# Shaping a minibinder for a DUF6128 protein

A tyrosine on the target offers both an aromatic ring to lean on and a hydroxyl for hydrogen bonding, and the starting binder lays a helix against it. The target is a DUF6128 domain-containing protein from Eubacteriales, possibly shown here as a single domain, and the binder is an 83-residue minibinder. All structures and outcomes are model predictions, so experiments might show something different.

Target sequence: MNTSNGSENVEQFIRYLYEYESDRPIRNVGFVKVETADDCTTIHIHGKGLRLGEETALKLYLFYPEEQVPVCVYQGEVTNVNPTINYRLVYTSEDTGVPEHYEAIAGILLMSESGRRYAAVWSDALLRISELRIWQEEPIPVTITEEILQKVVQDQEETVEPEQTAGQEEKQDVEVPLTEEEIDRYIEPTKPQIRKIQRQEIAMLPRCEWRVANNSFLLHGYYNYHYLILLEEENQMWLGVPGIYHRREAKAAEVFGFTRFVQAEQDESEENEMFGYWCRKVRHMRSK

Starting binder: MKKDIKEIMEKLKEELSKEEVKSIKLLEDGNMLYVFVLYNPEEISKNELRKRLYEILDDYFDERMIFFFPFTEEELINQFLKR

Computed backbone of the complex, before any changes:
Amino acid sequence: MNTSNGSENVEQFIRYLYEYESDRPIRNVGFVKVETADDCTTIHIHGKGLRLGEETALKLYLFYPEEQVPVCVYQGEVTNVNPTINYRLVYTSEDTGVPEHYEAIAGILLMSESGRRYAAVWSDALLRISELRIWQEEPIPVTITEEILQKVVQDQEETVEPEQTAGQEEKQDVEVPLTEEEIDRYIEPTKPQIRKIQRQEIAMLPRCEWRVANNSFLLHGYYNYHYLILLEEENQMWLGVPGIYHRREAKAAEVFGFTRFVQAEQDESEENEMFGYWCRKVRHMRSK
Amino acid sequence: MKKDIKEIMEKLKEELSKEEVKSIKLLEDGNMLYVFVLYNPEEISKNELRKRLYEILDDYFDERMIFFFPFTEEELINQFLKR
């Protein structure tokens, strides 16, 4: 049965567009017409006298309320807004951040670079416009990882992280001169010494080892755990990447040259989680 | 999105609870698959999560190289502030 004017069921309404100061609408600057169809919503925005001075653009957002705070989802920049705005926004559930929020959209917000705010609100809730929050897709390290990996491969120099390089120098090592007995005692009961380092400290190794800083397995472990280790064991230096012992991780470690797993000395261990370090031999600058 | 990538995402969402994992993102780069997981450290530890990710995706490791990037909101904020 055709119950409407021959098109799909379209609901429509008009709301005033106000300039906001803090949480208060202070001036009517226009209106919006909202037309909701089955699978999209169209908003016609009309305004004048926005008092934008020399500004020529506004950022446009949809918002939904969370505990009376607008959560704003960016829709684009509107130009040609001075002296009047006349703009048509069409959105679907894909444009609301999370599709489930499509039905919860309660208005639009326009914001200038100088911080002027204009909104049309079509819910009965009182909204704290001053506390608005910008919706952001949950950040993923994907872009960061790609940028970091590409930069590391291209930039071989130090990318300095001073705050993070203080690890081994930060130890309150007693640099007091030792007696011969104290020196012997330190030497005789030697156990493998594990020393946490940051990735840029690979530069303290011989130049032939510097390429390992760009090793994919090392990079992934470093970004997972935020440090590496140097392990010295009887004249042999090892570079270690934190990880867990698992057959799939072991296969990857072997492919990338980290063939030895050293279990961390904490109170292991038992469970399926065996934390430790995937190690490979490296040279150091000393005698050998 | 390729069928195996869609299967992997569905399996991850099925096996990981919303209390433990807030978000999952997949990036395919040739034969590499990067699995980014925003998790709640009060519900699951990083090492325990990594172990479960290996177990959940075990059937897929023979066909491609898979790397996990578990992270917390605190780690993400610290990355942002330090860059």
């Amino acid at each position: 049965m055709n119950t409407s004017n021959g098109s799909e069921n379209v609901e429509q309404f008009i709301r005033y567009l106000y300039e906001y100061e803090s949480d208060r609408p202070i001036r009517n600057v226009g209106f919006v017409k909202v037309e909701t169809a089955d699978d999209c919503t169209t908003i016609h925005i009309h305004g004048k006298g926005l008092r934008l001075g020399e500004e020529t653009a506004l950022k446009l957002y949809l918002f939904y309320p969370e505990e009376q705070v607008p959560v704003c989802v960016y829709q684009g920049e509107v130009t040609n807004v001075n002296p009047t705005i006349n703009y048509r926004l069409v959105y679907t559930s894909e444009d609301t951040g999370v599709p489930e929020h499509y039905e919860a959209i309660a208005g639009i917000l326009l914001m200038s670079e100088s911080g002027r705010r204009y909104a049309a609100v079509w819910s009965d809730a009182l909204l704290r416009i001053s506390e608005l929050r910008i919706w952001q897709e949950e950040p993923i390290p994907v872009t960061i990882t790609e940028e970091i990996l590409q930069k590391v491969v291209q930039d071989q120099e130090e990318t300095v992280e001073p705050e993070q390089t203080a690890g081994q120098e930060e130890k309150q090592d007693v640099e007091v001169p030792l007696t011969e007995e104290e020196i012997d005692r330190y030497i005789e009961p030697t156990k493998p010494q594990i020393r946490k380092i940051q990735r840029q400290e690979i530069a303290m190794l011989p130049r032939c080892e510097w390429r390992v800083a760009n090793n994919s397995f090392l990079l992934h472990g470093y970004y997972n755990y935020h440090y590496l280790i140097l392990l010295e064991e009887e004249n042999q230096m090892w570079l270690g990447v934190p990880g867990i012992y698992h057959r799939r991780e072991a296969k990857a470690a072997e492919v990338f040259g980290f063939t030895r797993f050293v279990q961390a000395e904490q109170d292991e261990s038992e469970e399926n989680e065996m934390f430790g370090y995937w190690c490979r031999k490296v040279r150091h600058m000393r005698s050998k | 999105m390729k069928k195996d990538i869609k299967e992997i995402m569905e399996k991850l969402k099925e096996e990981l609870s919303k209390e433990e994992v807030k978000s999952i993102k997949l990036l395919e780069d040739g034969n590499m698959l990067y699995v980014f997981v925003l998790y709640n450290p009060e519900e699951i530890s990083k090492n325990e999560l990594r172990k479960r990710l290996y177990e959940i995706l075990d059937d897929y490791f023979d066909e491609r190289m898979i790397f996990f990037f578990p992270f917390t909101e605190e780690e993400l904020i610290n990355q942002f502030l330090k860059r």

The tyrosine is the target's Tyr225. The binder's second helix runs past it toward the target's Arg248, while the binder's third strand lies along the target's His220 and Asn224. Each variant is made from and compared with the parent, the best design so far. Swaps always name binder residues.

## The second helix and third strand

What happens with Leu27Ile/Arg50Met/Phe67Leu, spread across the first strand, second helix and third strand? The variant scores below the parent and has no reliable pose. In the parent, Arg50 hydrogen-bonds to the target's Asn224 and Tyr225 and forms a salt bridge with its Glu249. Phe67 rests on target His220, and Leu27 only grazes target Glu146. Methionine cannot replace arginine's charge, a plausible cost, but the swaps cannot be judged separately.

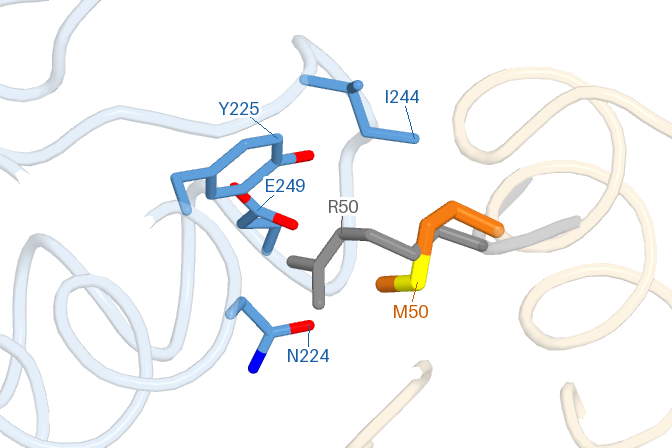
Arg50Met is shown near target Asn224, Tyr225, Ile244 and Glu249, with the old side chain gray, the new one orange and target residues blue. These views use one predicted model apiece and draw its polar contacts as dashes; only those that persist from model to model count as bonds in the text.

How does Pro70Val, in the third strand, fare? It scores far above the parent and takes its place. Pro70 only leans on the target's Asn224, whereas Val70 makes a backbone hydrogen bond to it. Proline has no backbone NH, so freeing that group probably helps the strand engage. The binder also shifts: Arg50 trades its bond to target Asn224 for one to His220, Lys51 reaches target Met274, and contacts with target Glu273 fall away.

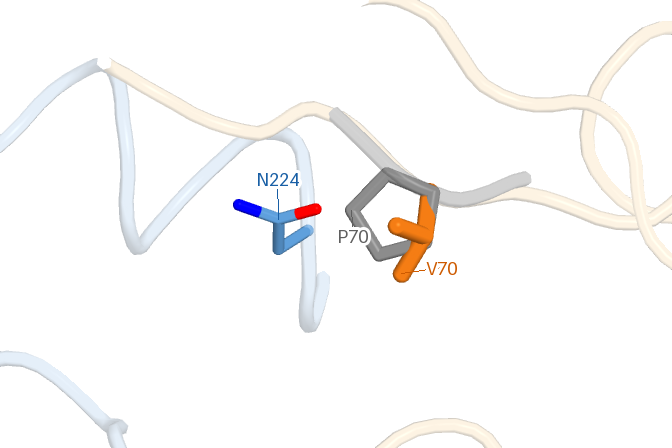
Pro70Val is shown beside target Asn224.

What does Tyr54Asn do in the second helix? It is computed to be strongly unfavorable. Tyr54 lies against the target's Ile244, His246, Arg248 and Glu249 and hydrogen-bonds to that glutamate. With Asn54 the binder adopts a different pose, in which this residue merely brushes target Arg211 and Asn214. Asparagine seems too small to provide both the broad surface and the reach of tyrosine.

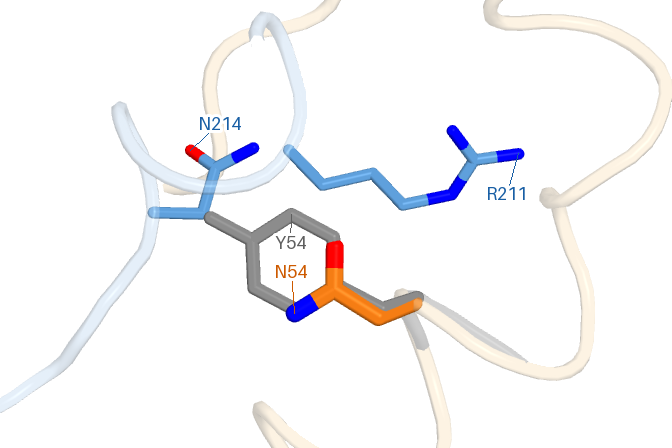
Tyr54Asn is shown with target Arg211 and Asn214.

## Across the sheet

Where does Lys25Met, in the first strand, leave the design? It scores below the parent. Lys25 hardly meets the target's Ile140, and Met25 hardly meets its Ile148. The pose moves and binder Lys51 leaves target Met274, but the faint contacts at position 25 do not explain the result.

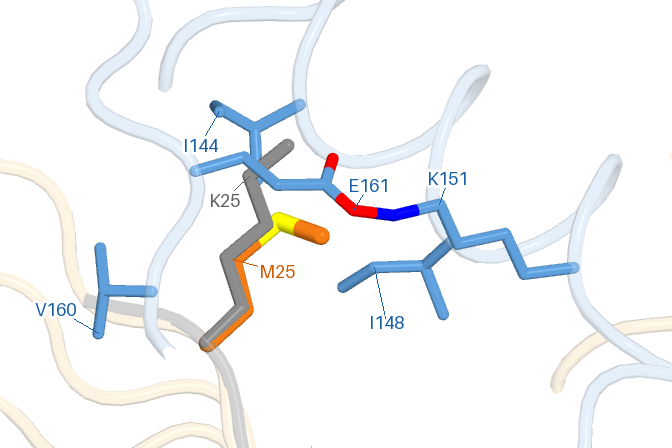
Lys25Met is shown with target Ile144, Ile148, Lys151, Val160 and Glu161.

What about Phe67Leu/Phe68Leu/Gln79His, in the third strand and third helix? The variant scores about level with the parent, which is retained. Phe67 covers the target's Ser216, Phe217, His220 and Phe256, while Leu67 reaches only His220. Leu68 keeps the bonds to target His220 and Asn224, as they come from the backbone, and His79 rests on target His226 as Gln79 does. In the shifted pose, binder Tyr34 and Phe36 gain target Ile148 and Leu149, which may offset the smaller footprint at 67.

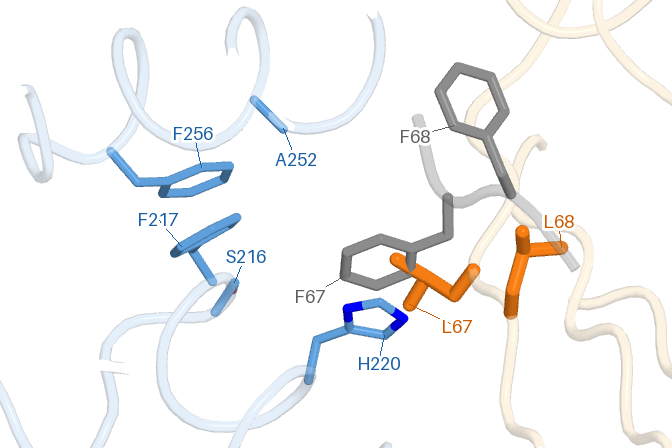
Phe67Leu and Phe68Leu are shown with target Ser216, Phe217, His220, Ala252 and Phe256.

## Around the target's Tyr225

What follows from Lys46Arg, near the start of the second helix? The swap is computed to be unfavorable. Both residues hydrogen-bond to the backbone of the target's Asn224 and lie against its Tyr225. The shifted pose even adds contacts, including binder Phe36 on target Leu149, so the contacts leave the decline unexplained.

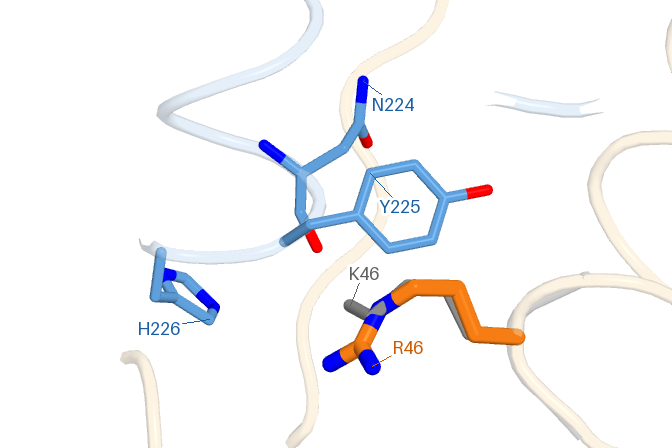
Lys46Arg is shown with target Asn224, Tyr225 and His226.

How does Asn47Lys, one position along, compare? It scores far below the parent, and no dependable pose emerges. Asn47 hydrogen-bonds to the target's Tyr225 and nestles against its Ile244 and Asn272. A long, charged side chain may fit poorly where a compact amide sits.

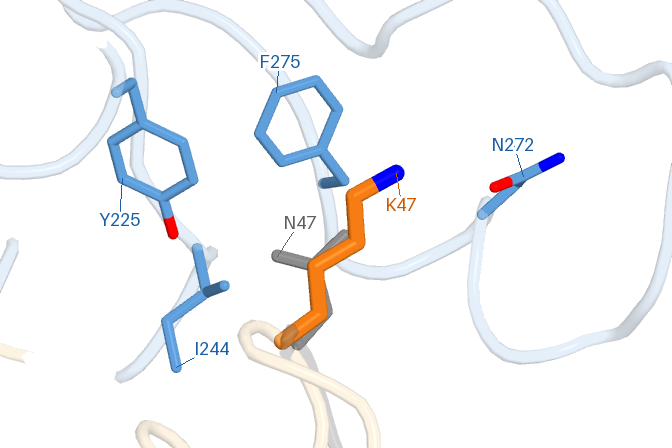
Asn47Lys is shown with target Tyr225, Ile244, Asn272 and Phe275.

What is the effect of Lys46Ala? It is computed to be highly unfavorable, and the binder's placement becomes uncertain. Alanine lacks both the amino group that can reach the backbone of target Asn224 and the long stem that lies on target Tyr225. Since arginine also falls short, lysine's particular length and tip appear to matter beyond its charge.

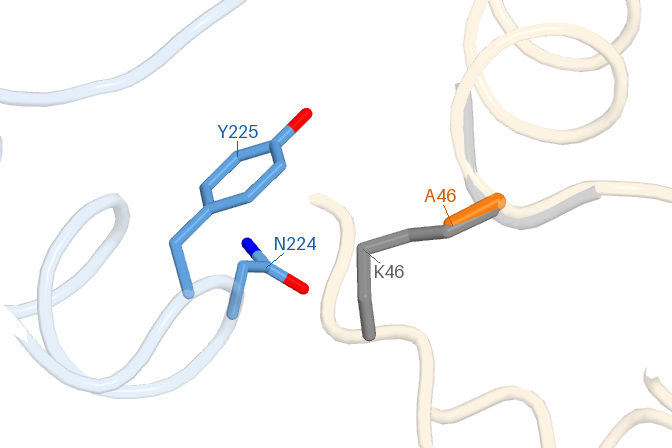
Lys46Ala is shown with target Asn224 and Tyr225.

## The sheet and its neighboring helices

What comes of Leu27Val/Arg50Lys/Phe67Trp? This variant scores above the parent and replaces it. Position 27 moves from the target's Thr145 to its Ile148. Lys50 gives up arginine's bond to target His220 but keeps the Tyr225 contacts and the Glu249 salt bridge. Trp67 spreads a larger ring over the same target residues as Phe67. As the pose adjusts, binder Lys25 pairs with target Asp155, and Tyr34 and Phe36 meet target Ile148 and Val152. Better hydrophobic packing may contribute, though no single swap can take the credit.

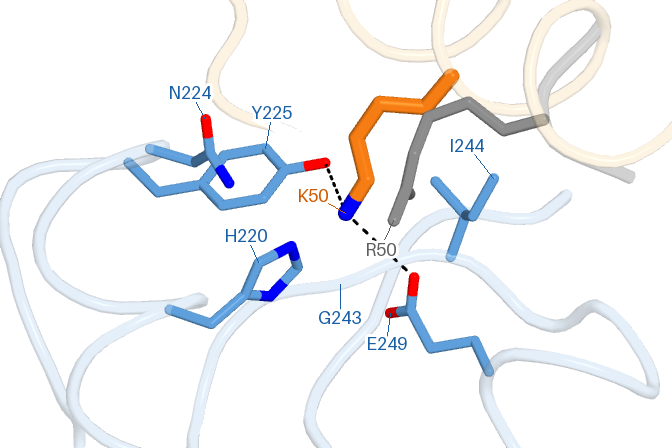
Arg50Lys is shown with target His220, Asn224, Tyr225, Gly243, Ile244 and Glu249.

How does Leu38Gln/Lys50Asn/Trp67His turn out? It scores far below the parent and yields no trustworthy pose. Leu38, in the second strand, scarcely reaches the target's Gln156, so the other swaps are the likelier causes. Asparagine cannot form Lys50's salt bridge with target Glu249, and histidine offers a smaller, more polar ring to target Phe217 and Phe256.

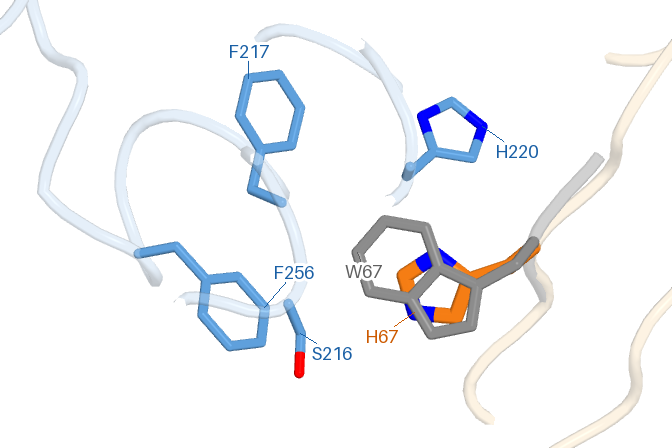
Trp67His is shown with target Ser216, Phe217, His220 and Phe256.

What do Ser23Leu/Phe36Leu/Leu38Ile do to the first two strands? Together they are computed to be unfavorable. Ser23 hydrogen-bonds to the target's Gln156, which leucine's side chain cannot do, and neither Leu23 nor Ile38 finds a lasting contact. Position 36 slides from target Val152 to Ile148. Binder Phe80 gains target Thr145, but the Lys25 salt bridge and some packing by binder Tyr34 and Leu76 disappear. These losses may outweigh the gain.

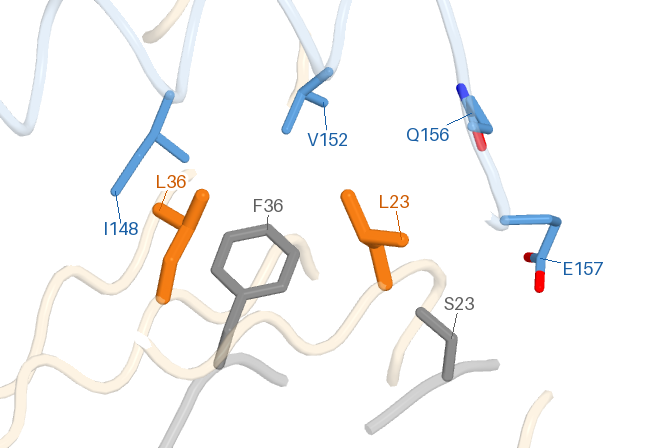
Phe36Leu and Ser23Leu are shown with target Ile148, Val152, Gln156 and Glu157.

Where does Trp67Leu/Val70Ala/Ile77Arg land? It scores below the parent. Ala70 preserves the backbone bond to the target's Asn224, while Leu67 again touches only target His220. In the third helix, Ile77 rests on target Val160 and Pro162, but Arg77 has no steady partner. Reduced packing is a reasonable explanation, although Leu67 cannot be blamed alone, having appeared earlier in a variant that held level.

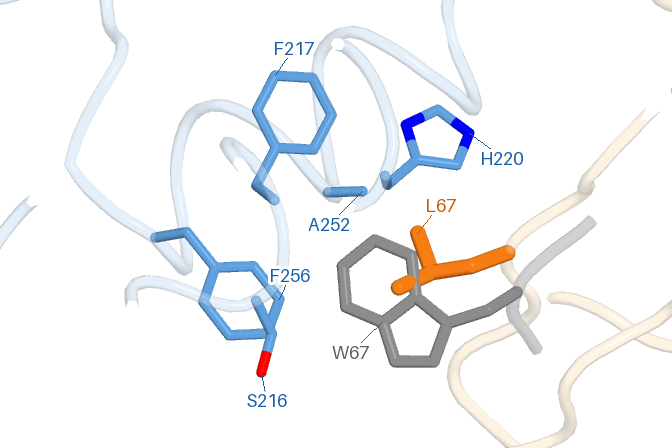
Trp67Leu is shown with target Ser216, Phe217, His220, Ala252 and Phe256.

## The flanks of the interface

How does Ser23Glu/Asp29Ser/Asp58Glu fare, in the first strand and second helix? The combination is computed to be favorable and becomes the parent. Position 23 leaves the target's Gln156, and Glu23 instead rests on its Thr143 and Ile144, hydrogen-bonding to the former and to the latter's backbone. Asp29 only skims target Ile144 and Ile148, whereas Ser29 bonds to target Glu157, which an aspartate would tend to repel. Glu58 keeps the salt bridges to target Arg247 and Arg248, though not the backbone bond to Arg248. Binder Lys25 leaves target Asp155 for Ile144 and Leu149. The new polar contacts may help seat the strand, but the swaps share the result.

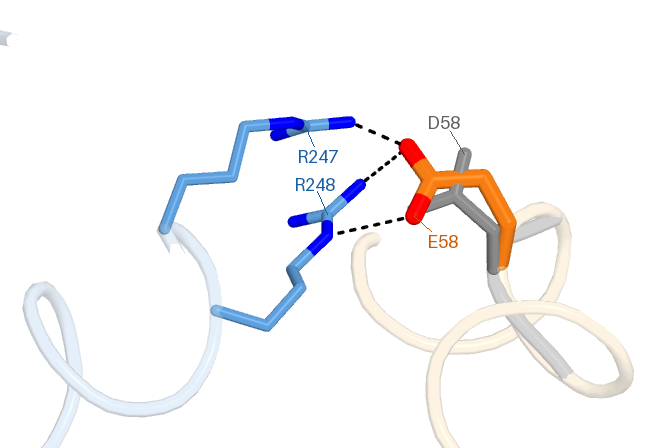
Asp58Glu is shown with target Arg247 and Arg248.

What does reversing a charge with Lys25Glu do? The variant scores far below the parent. Glu25 keeps the target's Ile144, exchanges its Leu149 for Ile148 and forms a salt bridge with its Lys151. In the shifted pose, binder Glu23 also pairs with target Lys151 and loses its packing on Thr143 and Ile144, along with the backbone bond. The new salt bridges apparently do not make up for that arrangement.

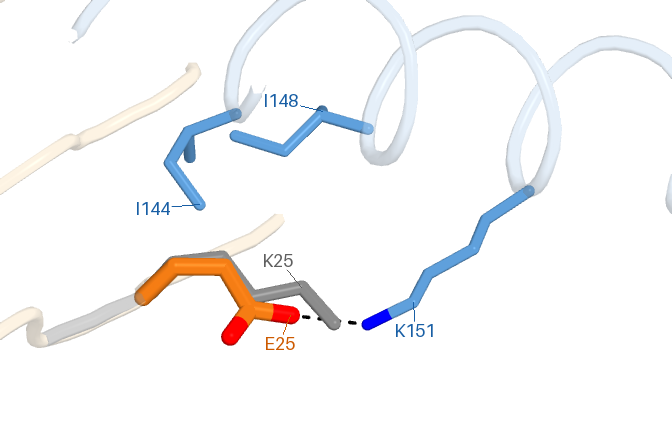
Lys25Glu is shown with target Ile144, Ile148 and Lys151.

And Arg52Lys/Ile77Tyr/Leu81Met, in the second and third helices? These swaps are computed to be strongly unfavorable. Position 52 has no stable target contact either way. Ile77 rests on the target's Val142, while Tyr77 only grazes its Leu149, which Met81 newly contacts. Binder Glu23 again abandons its packing on target Thr143 and Ile144 for Lys151. The bulkier tyrosine may displace this flank, though it is not tested alone.

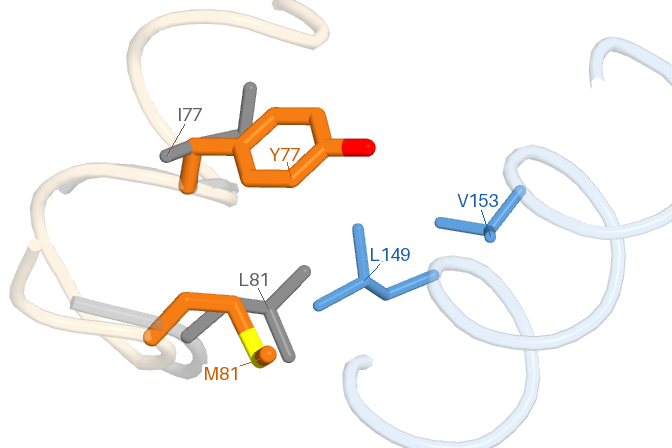
Ile77Tyr and Leu81Met are shown with target Leu149 and Val153.

## What the target asks of a binder

The best design carries Ser23Glu/Leu27Val/Asp29Ser/Arg50Lys/Asp58Glu/Phe67Trp/Pro70Val. It scores far above the start, and its interface is predicted with confidence.

Final binder: MKKDIKEIMEKLKEELSKEEVKEIKLVESGNMLYVFVLYNPEEISKNELKKRLYEILEDYFDERMIWFFVFTEEELINQFLKR

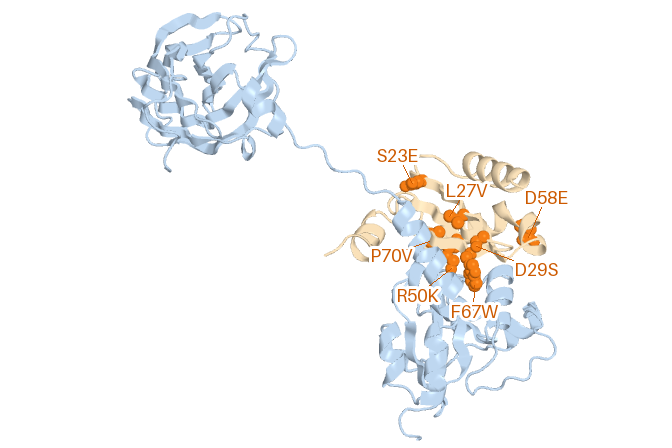
The final complex is shown with the target pale blue, the binder pale orange and side chains that differ from the start as orange spheres.

Around the target's Tyr225, the predictions favor binder lysine at 46, compact asparagine at 47 and a positive side chain at 50 facing target Glu249. Further along that helix, they favor tyrosine at 54, with acidic residues at 58 and 62 facing the target's Arg247 and Arg248.

In the third strand, they favor backbone hydrogen bonds from 68 and 70 to the target's His220 and Asn224, with valine over proline at 70. The best design also sets a large aromatic at 67 against target Phe217 and Phe256, although its separate contribution is unproven. On the flank, binder Val27, Phe36, Leu76, Ile77 and Phe80 cover the target's hydrophobic residues from Val142 to Val153, with Glu23, Lys25 and Ser29 alongside.

The predictions argue against shortening the side chains at 46 or 54, putting arginine at 46 or lysine at 47, and replacing Lys25 with methionine or glutamate. Variants that remove the charge at 50 or replace Ile77 also score lower, though always with other swaps present. A new salt bridge is no guarantee of stronger predicted binding when it comes at the expense of neighboring contacts.